Scientist: The target is a dioxygenase from Leptospiraceae: MIIVEGIDYIVIPTGDLDSTVKFYSELFDFETIEERSGEFAIMGLDNVNIKLLQLSGTKGALNDTKSPVISFVLDVDDFTEAIGELESKSIQIVKGPESRDGGEFLHFLDPSGNIIEINYKES

The starting binder is a nanobody, numbered sequentially rather than by an antibody scheme: EVQLVESGGGLVQAGGSLRLSCVASGINPNLDFAAWYRQPPGNERDWVATIFGGNLVYADSVKGRFTVSRDNAKNTLYLQMNSLEPEDTATYYCWDHLRKIWGQGTLVTVSS

Here is the predicted structure of the unmutated complex.
């Protein structure tokens, strides 16, 4: 048995670090905790940290991966405001809204082509 | 294959109204997740409004003036545009989010 004390950060592959930092900051209000130019940025929101890791090549997702790299839960009753925000920022929605487990989810792309999921549960 | 055809564009004076239609045809042509966009002359395509299931969301610039509705029997999405202003002049496009297809567009010109 391996005992885990928590999650340090979730690593997200990144093609263009600066534009991706701006994306997570503006869409979700992540704040930069630590940054090494051309290499990585660690960003935080409440008790969740992400590490945007600059990779060679422009593709963010791993080969043949069609799954989201992360799922954020929203405290909402529907996706009206989220879809308005995504559409207003020209963010590409690639799947959903779809029903799942008593709620809905939807997938969209970050600037590096990673699939990001947002979800909520219906009351 | 689904195809989208917009219609109802034309010349209208400021303060006037127009209703645009987007008719979907082909195999399984429903418009459950669809949007209106517009492209002003010489500018980029801008989001106008989106319908998904029974929900509607509008860009701030058109809230209260534009209304989206859908007639499922006719596979048609409508954009009712009221209180038109010269800055509403654009080619209006229908976008199917599920199938990722655009219509051909319909030109709306609002004169002062």
């Amino acid at each position: 048995m391996i005992i885990v004390e928590g999650i340090d950060y979730i690593v997200i592959p990144t093609g263009d670090l600066d534009s991706t930092v701006k994306f997570y900051s503006e869409l979700f209000d992540f704040e930069t905790i630590e940054e090494r130019s051309g290499e990585f940025a660690i960003m935080g929101l409440d008790n969740v940290n992400i590490k945007l890791l600059q990779l060679s090549g422009t593709k963010g997702a791993l080969n043949d991966t069609k799954s989201p790299v992360i799922s954020f839960v929203l405290d909402v009753d529907d996706f009206t405001e989220a879809i308005g925000e995504l559409e207003s920022k020209s963010i590409q929605i690639v799947k959903g809204p779809e029903s799942r487990d008593g709620g809905e989810f939807l997938h969209f792309l970050d600037p590096s082509g990673n699939i990001i999921e947002i979800n909520y549960k219906e009351s | 294959e689904v195809q989208l055809v917009e219609s109802g564009g034309g010349l209208v004076q400021a303060g006037g109204s127009l209703r645009l239609s987007c008719v979907a045809s082909g195999i399984n042509p429903n418009l459950d997740f669809a949007a209106w966009y517009r492209q002003p002359p010489g500018n980029e395509r801008d989001w106008v409004a989106t319908i998904f299931g029974g929900n509607l969301v509008y860009a701030d610039s058109v809230k209260g003036r534009f209304t989206v509705s859908r007639d499922n029997a006719k596979n048609t999405l409508y954009l009712q545009m009221n209180s038109l202003e010269p800055e509403d002049t654009a080619t209006y496009y229908c976008w199917d989010h599920l199938r990722k297809i655009w219509g051909q567009g319909t030109l709306v010109t609002v004169s002062s």

Where does it sit?

Colleague: Against the target's helix carrying T80, I83, G84 and E87, and the loop around I93 and P97. Every structure and binding effect here, however plausible, is only a prediction.

Scientist: The first trial makes T50R and V57H in the binder's CDR2. T50 touches target I83 and hydrogen-bonds to E87; V57 touches target T80 and G84. Is binding unchanged?

Colleague: No, predicted binding drops sharply, with no reliable pose. The larger side chains may crowd the helix.

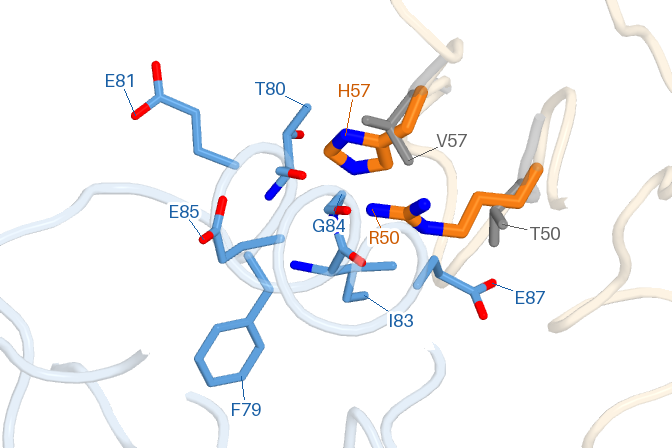
T50R and V57H overlaid on the earlier pose near I83, G84 and E87, with old side chains gray, new ones orange and target residues blue. In every panel, a dashed line is a polar contact in that particular model; the text goes by what most predictions agree on, which may be fewer bonds.

Scientist: Next, F52R and L56E. F52 rests on target F79, T80, I83 and P97; L56 grazes T80. Upgrade or downgrade?

Colleague: A predicted upgrade, so both carry forward. R52 keeps the P97 contact and forms a salt bridge with target E104, which may outweigh the lost packing. E56 still only grazes, while binder N55 gains a hydrogen bond to target T80.

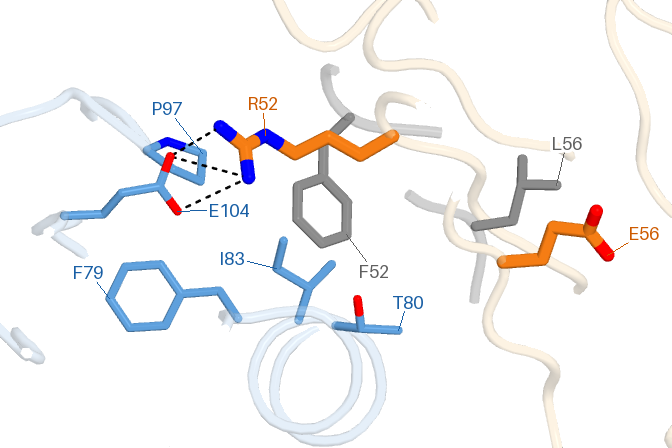
F52R and L56E near target T80, P97 and E104.

Scientist: Do R52M and V57A weaken the interaction? R52 has that salt bridge, and V57 touches target G84.

Colleague: Yes, greatly, in the prediction; no convincing pose emerges. Methionine lacks the charge, and alanine probably covers less of the helix.

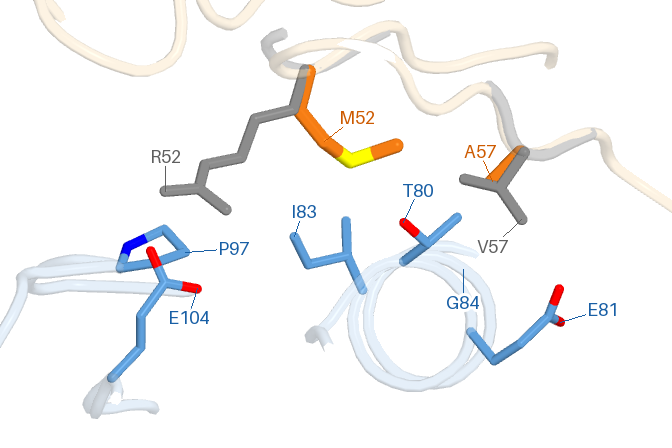
R52M and V57A overlaid on the earlier pose near target G84, P97 and E104.

Scientist: Do F33L and E56L leave binding unchanged? F33, in CDR1, contacts target I83 and P97; E56 brushes T80.

Colleague: No, predicted binding goes down. Both leucines keep those contacts, but hydrogen bonds shift: binder H97 loses target E87, and N55 trades target T80 for D78. Losing the ring may reseat the binder.

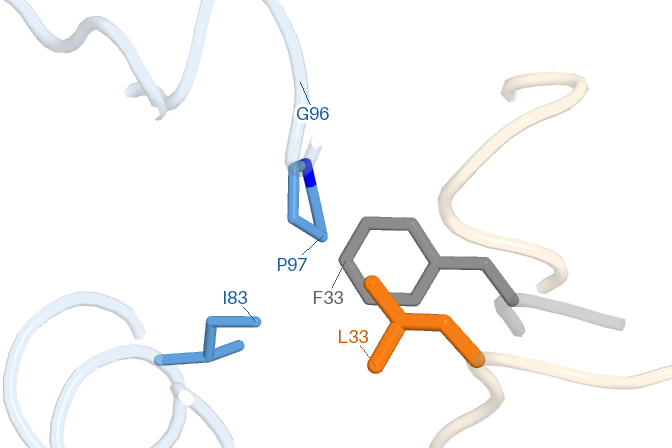
F33L beside target I83, G96 and P97.

Scientist: Now R52Y, N55Q and L98R. R52 contacts target P97 and E104, N55 bonds to T80, and L98, in CDR3, has no lasting contact. Upgrade or downgrade?

Colleague: A predicted upgrade, and all three join the best design so far. Y52 lies against target I83 and P97 and hydrogen-bonds to E104, apparently combining ring packing with a polar tip. Q55 touches T80 without the bond, and R98 bonds to target P97's backbone. Their separate shares are unknown.

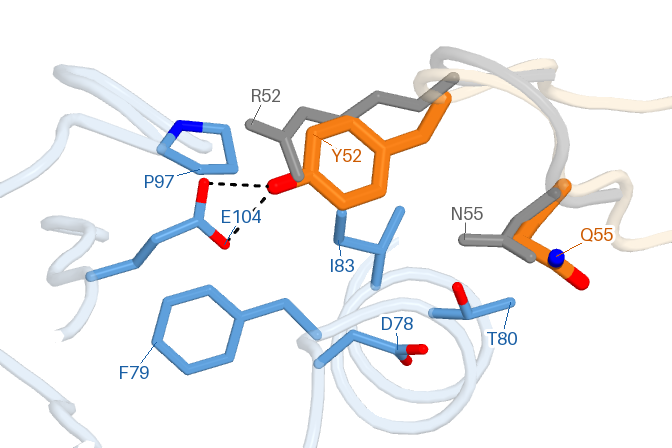
R52Y and N55Q near target T80, I83, P97 and E104.

Scientist: F33 and Y52 both contact target I83 and P97. Do F33I and Y52W weaken the interaction?

Colleague: Yes, severely, as modelled, and the pose is uncertain. Branched isoleucine and bulky tryptophan may fit this shared patch poorly.

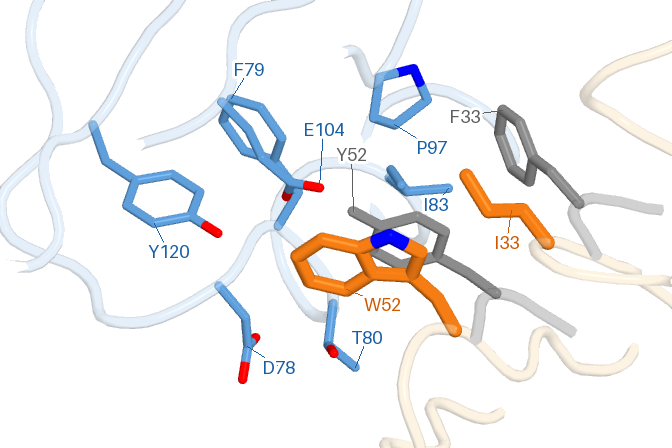
F33I and Y52W near target I83, P97 and E104.

Scientist: Take Y52I, V57I and R98G. The old residues hold target I83, P97 and E104, then G84, then P97's backbone, respectively. Is binding unchanged?

Colleague: No, predicted binding falls steeply, without a trustworthy pose. Losing the ring and two potential hydrogen bonds could explain it, though no substitution is isolated.

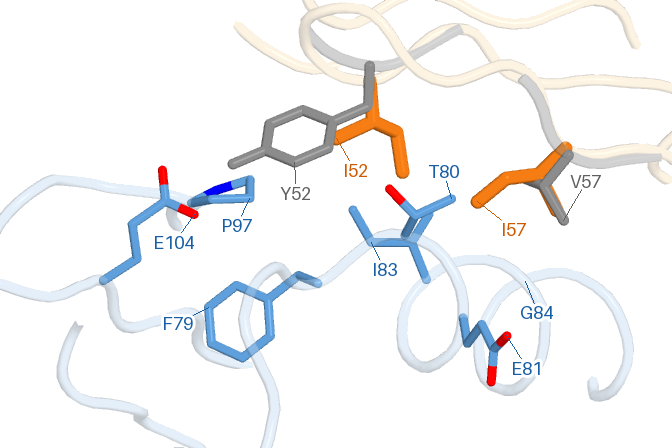
Y52I and V57I overlaid on the earlier pose near target I83, G84, P97 and E104.

Scientist: And Y52V with V57Q, changing that same tyrosine and the valine on target G84? Upgrade or downgrade?

Colleague: A large predicted downgrade, with no settled pose. Valine is probably too short to span I83 to E104, and polar glutamine may sit poorly against the helix.

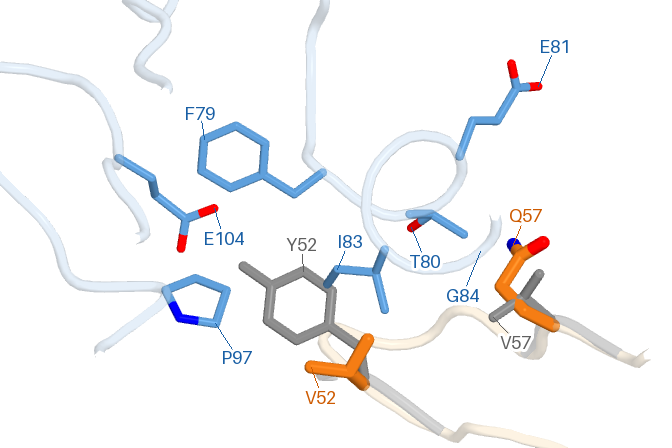
Y52V and V57Q overlaid on the earlier pose near target I83, G84 and E104.

Scientist: Do F33Y and Q55R weaken the interaction? F33 touches target I83 and P97, and Q55 touches T80.

Colleague: Yes, the predicted interaction weakens. Those contacts survive and R55 adds a salt bridge with target D78, but binder T50 loses its bond to target E87. That bond may matter more than a peripheral charge pair.

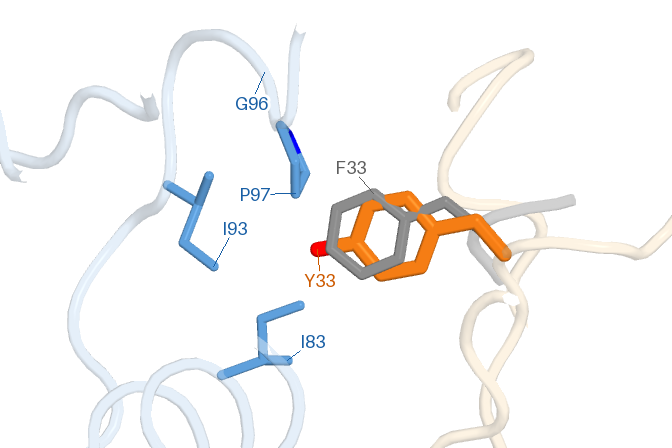
F33Y beside target I83, I93 and P97.

Scientist: Y52 bonds to target E104 besides packing, and Q55 rests on T80. Do Y52F and Q55N leave binding unchanged?

Colleague: Yes, essentially unchanged in the prediction, so Y52 and Q55 stay. F52 gives up target E104 and P97 but covers F79, T80 and I83, while N55 skims D78 and T80. Binder F33 gains target I93 and G96, so extra packing may offset the lost bond.

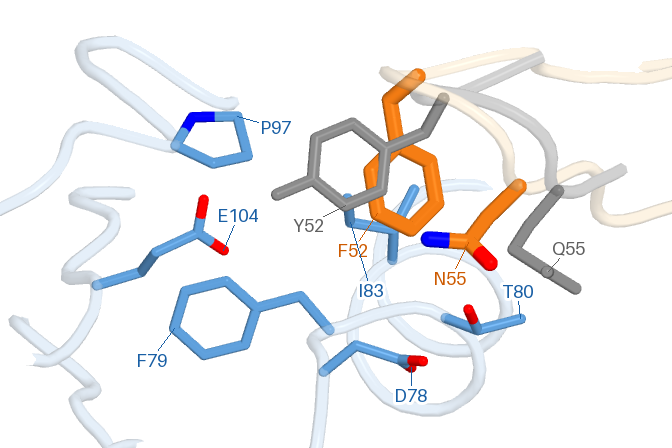
Y52F and Q55N near target F79, T80, I83 and E104.

Scientist: What about F33Y, Y52F and H97L? The rings share target I83 and P97, and binder H97 bonds to target E87. Upgrade or downgrade?

Colleague: A major predicted downgrade, with no dependable pose. Both ring substitutions allow a pose in other trials, which casts suspicion on H97L: leucine cannot hydrogen-bond to the glutamate's side chain.

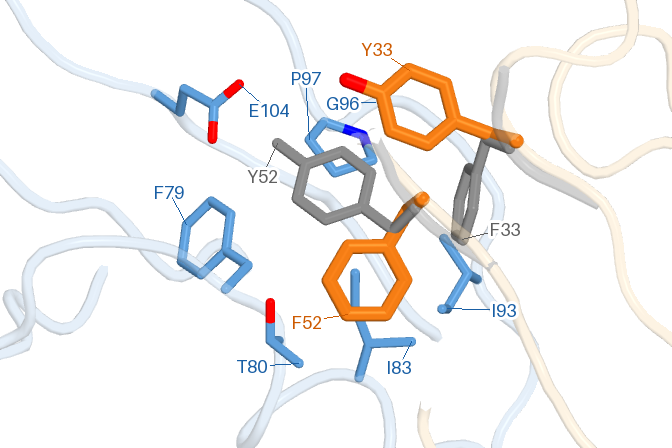
F33Y and Y52F overlaid on the earlier pose near target I83, P97 and E104.

Scientist: Do Y52F, R98L and R99K weaken the interaction? Y52 reaches target E104, R98 holds P97's backbone, and R99 has no stable contact.

Colleague: Yes, predicted binding drops heavily and the pose is unreliable. That is puzzling, since the starting design has both F52 and L98. The contacts don't explain it.

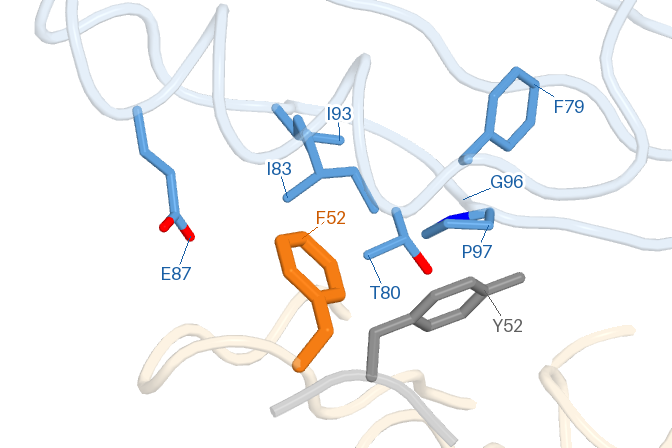
Y52F near target F79, T80, I83 and P97.

Scientist: F33 and R98 both touch target P97, and F33 also meets I83. Do F33L and R98Q leave binding unchanged?

Colleague: No, predicted binding plunges, leaving no clear pose. A smaller side chain and a shorter hydrogen-bond donor may together loosen the hold on that loop.

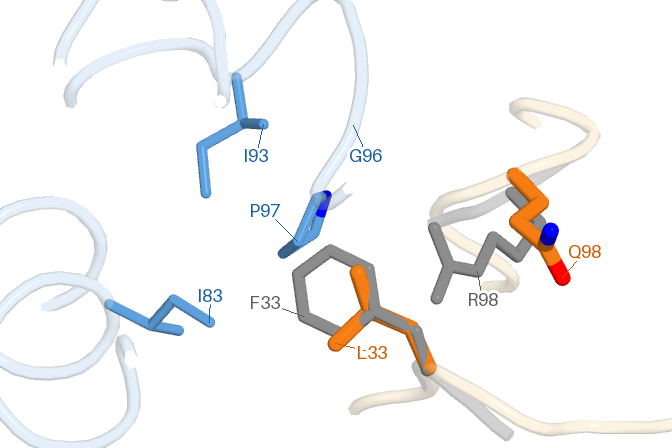
F33L and R98Q overlaid on the earlier pose near target I83, G96 and P97.

Scientist: Next, F33V and Y52R replace both rings on target I83 and P97. Upgrade or downgrade?

Colleague: A steep predicted downgrade, with no credible pose. R52 works earlier alongside F33, so the small valine, or losing both rings together, is the likelier cause.

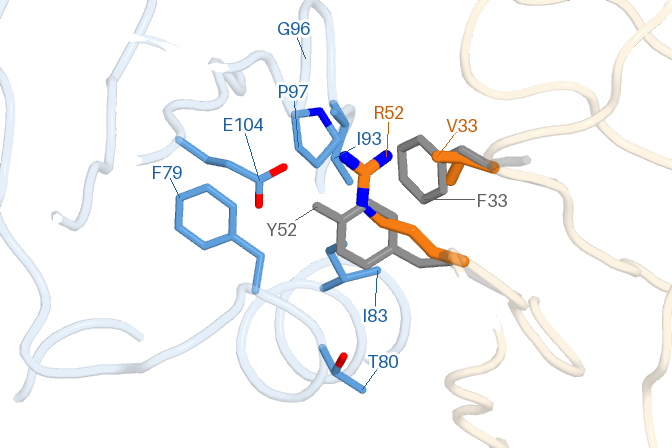
F33V and Y52R overlaid on the earlier pose near target I83, P97 and E104.

Scientist: Do Y52S and E56L weaken the interaction? Y52 spans target I83, P97 and E104; E56 hardly meets T80.

Colleague: Yes, drastically, by prediction, and no firm pose remains. Serine keeps a hydroxyl but probably lacks the necessary reach and bulk.

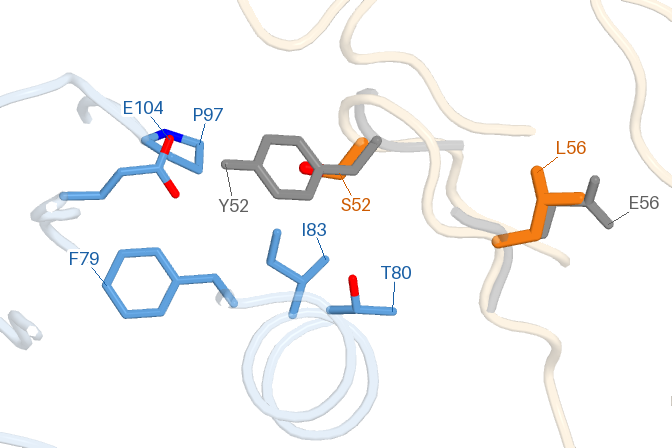
Y52S and E56L overlaid on the earlier pose near target T80, I83 and E104.

Scientist: G53 has no persistent target contact, and V57 touches target G84. Do G53S and V57I leave binding unchanged?

Colleague: No, predicted binding goes up, and both are kept. S53 still makes no regular contact, but I57 settles on target T80 and I83. Y52 gains T80 and a bond to target F79's backbone, and F33 gains I93, though Q55 leaves T80. Isoleucine may fill the space better, while serine could steady the loop. The earlier loss with V57I thus probably reflects its companion substitutions.

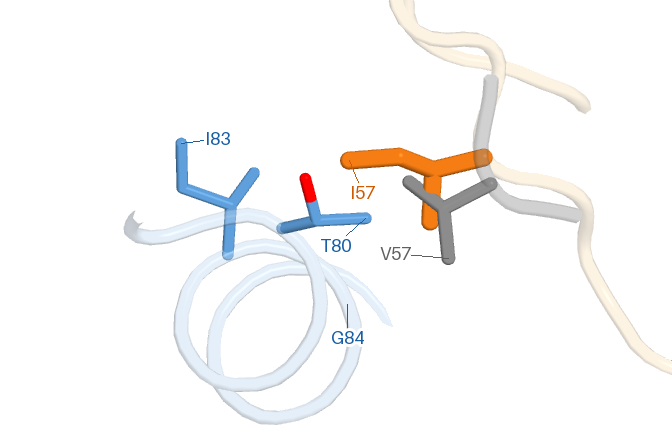
V57I beside target T80, I83 and G84.

Scientist: Which design is best overall?

Colleague: This last one, carrying F52Y, G53S, N55Q, L56E, V57I and L98R. It is predicted to bind far better than the start, with moderate confidence in the interface: EVQLVESGGGLVQAGGSLRLSCVASGINPNLDFAAWYRQPPGNERDWVATIYSGQEIYADSVKGRFTVSRDNAKNTLYLQMNSLEPEDTATYYCWDHRRKIWGQGTLVTVSS

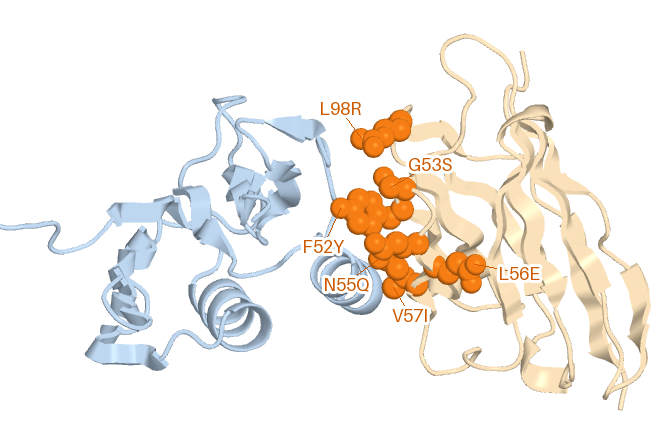
The final complex, with the target pale blue, the binder pale orange and side chains that differ from the start as orange spheres.

Scientist: So what does this target want?

Colleague: The predictions favor hydrophobic cover for target I83 and P97, from phenylalanine at binder position 33 and tyrosine at 52. Tyrosine also reaches target E104, though phenylalanine or arginine can serve there in some combinations. Isoleucine at 57 suits the helix.

They also favor hydrogen bonds to target E87 from binder Y37, T50 and H97, with W47 packed alongside, and long donors at binder R98 and K100 for the backbone of target P97 and I93.

Since substitutions always come in groups, the cautions are inferences: avoid replacing F33, putting small, aliphatic or oversized residues at 52, making 57 small or polar, or sacrificing a bond to target E87.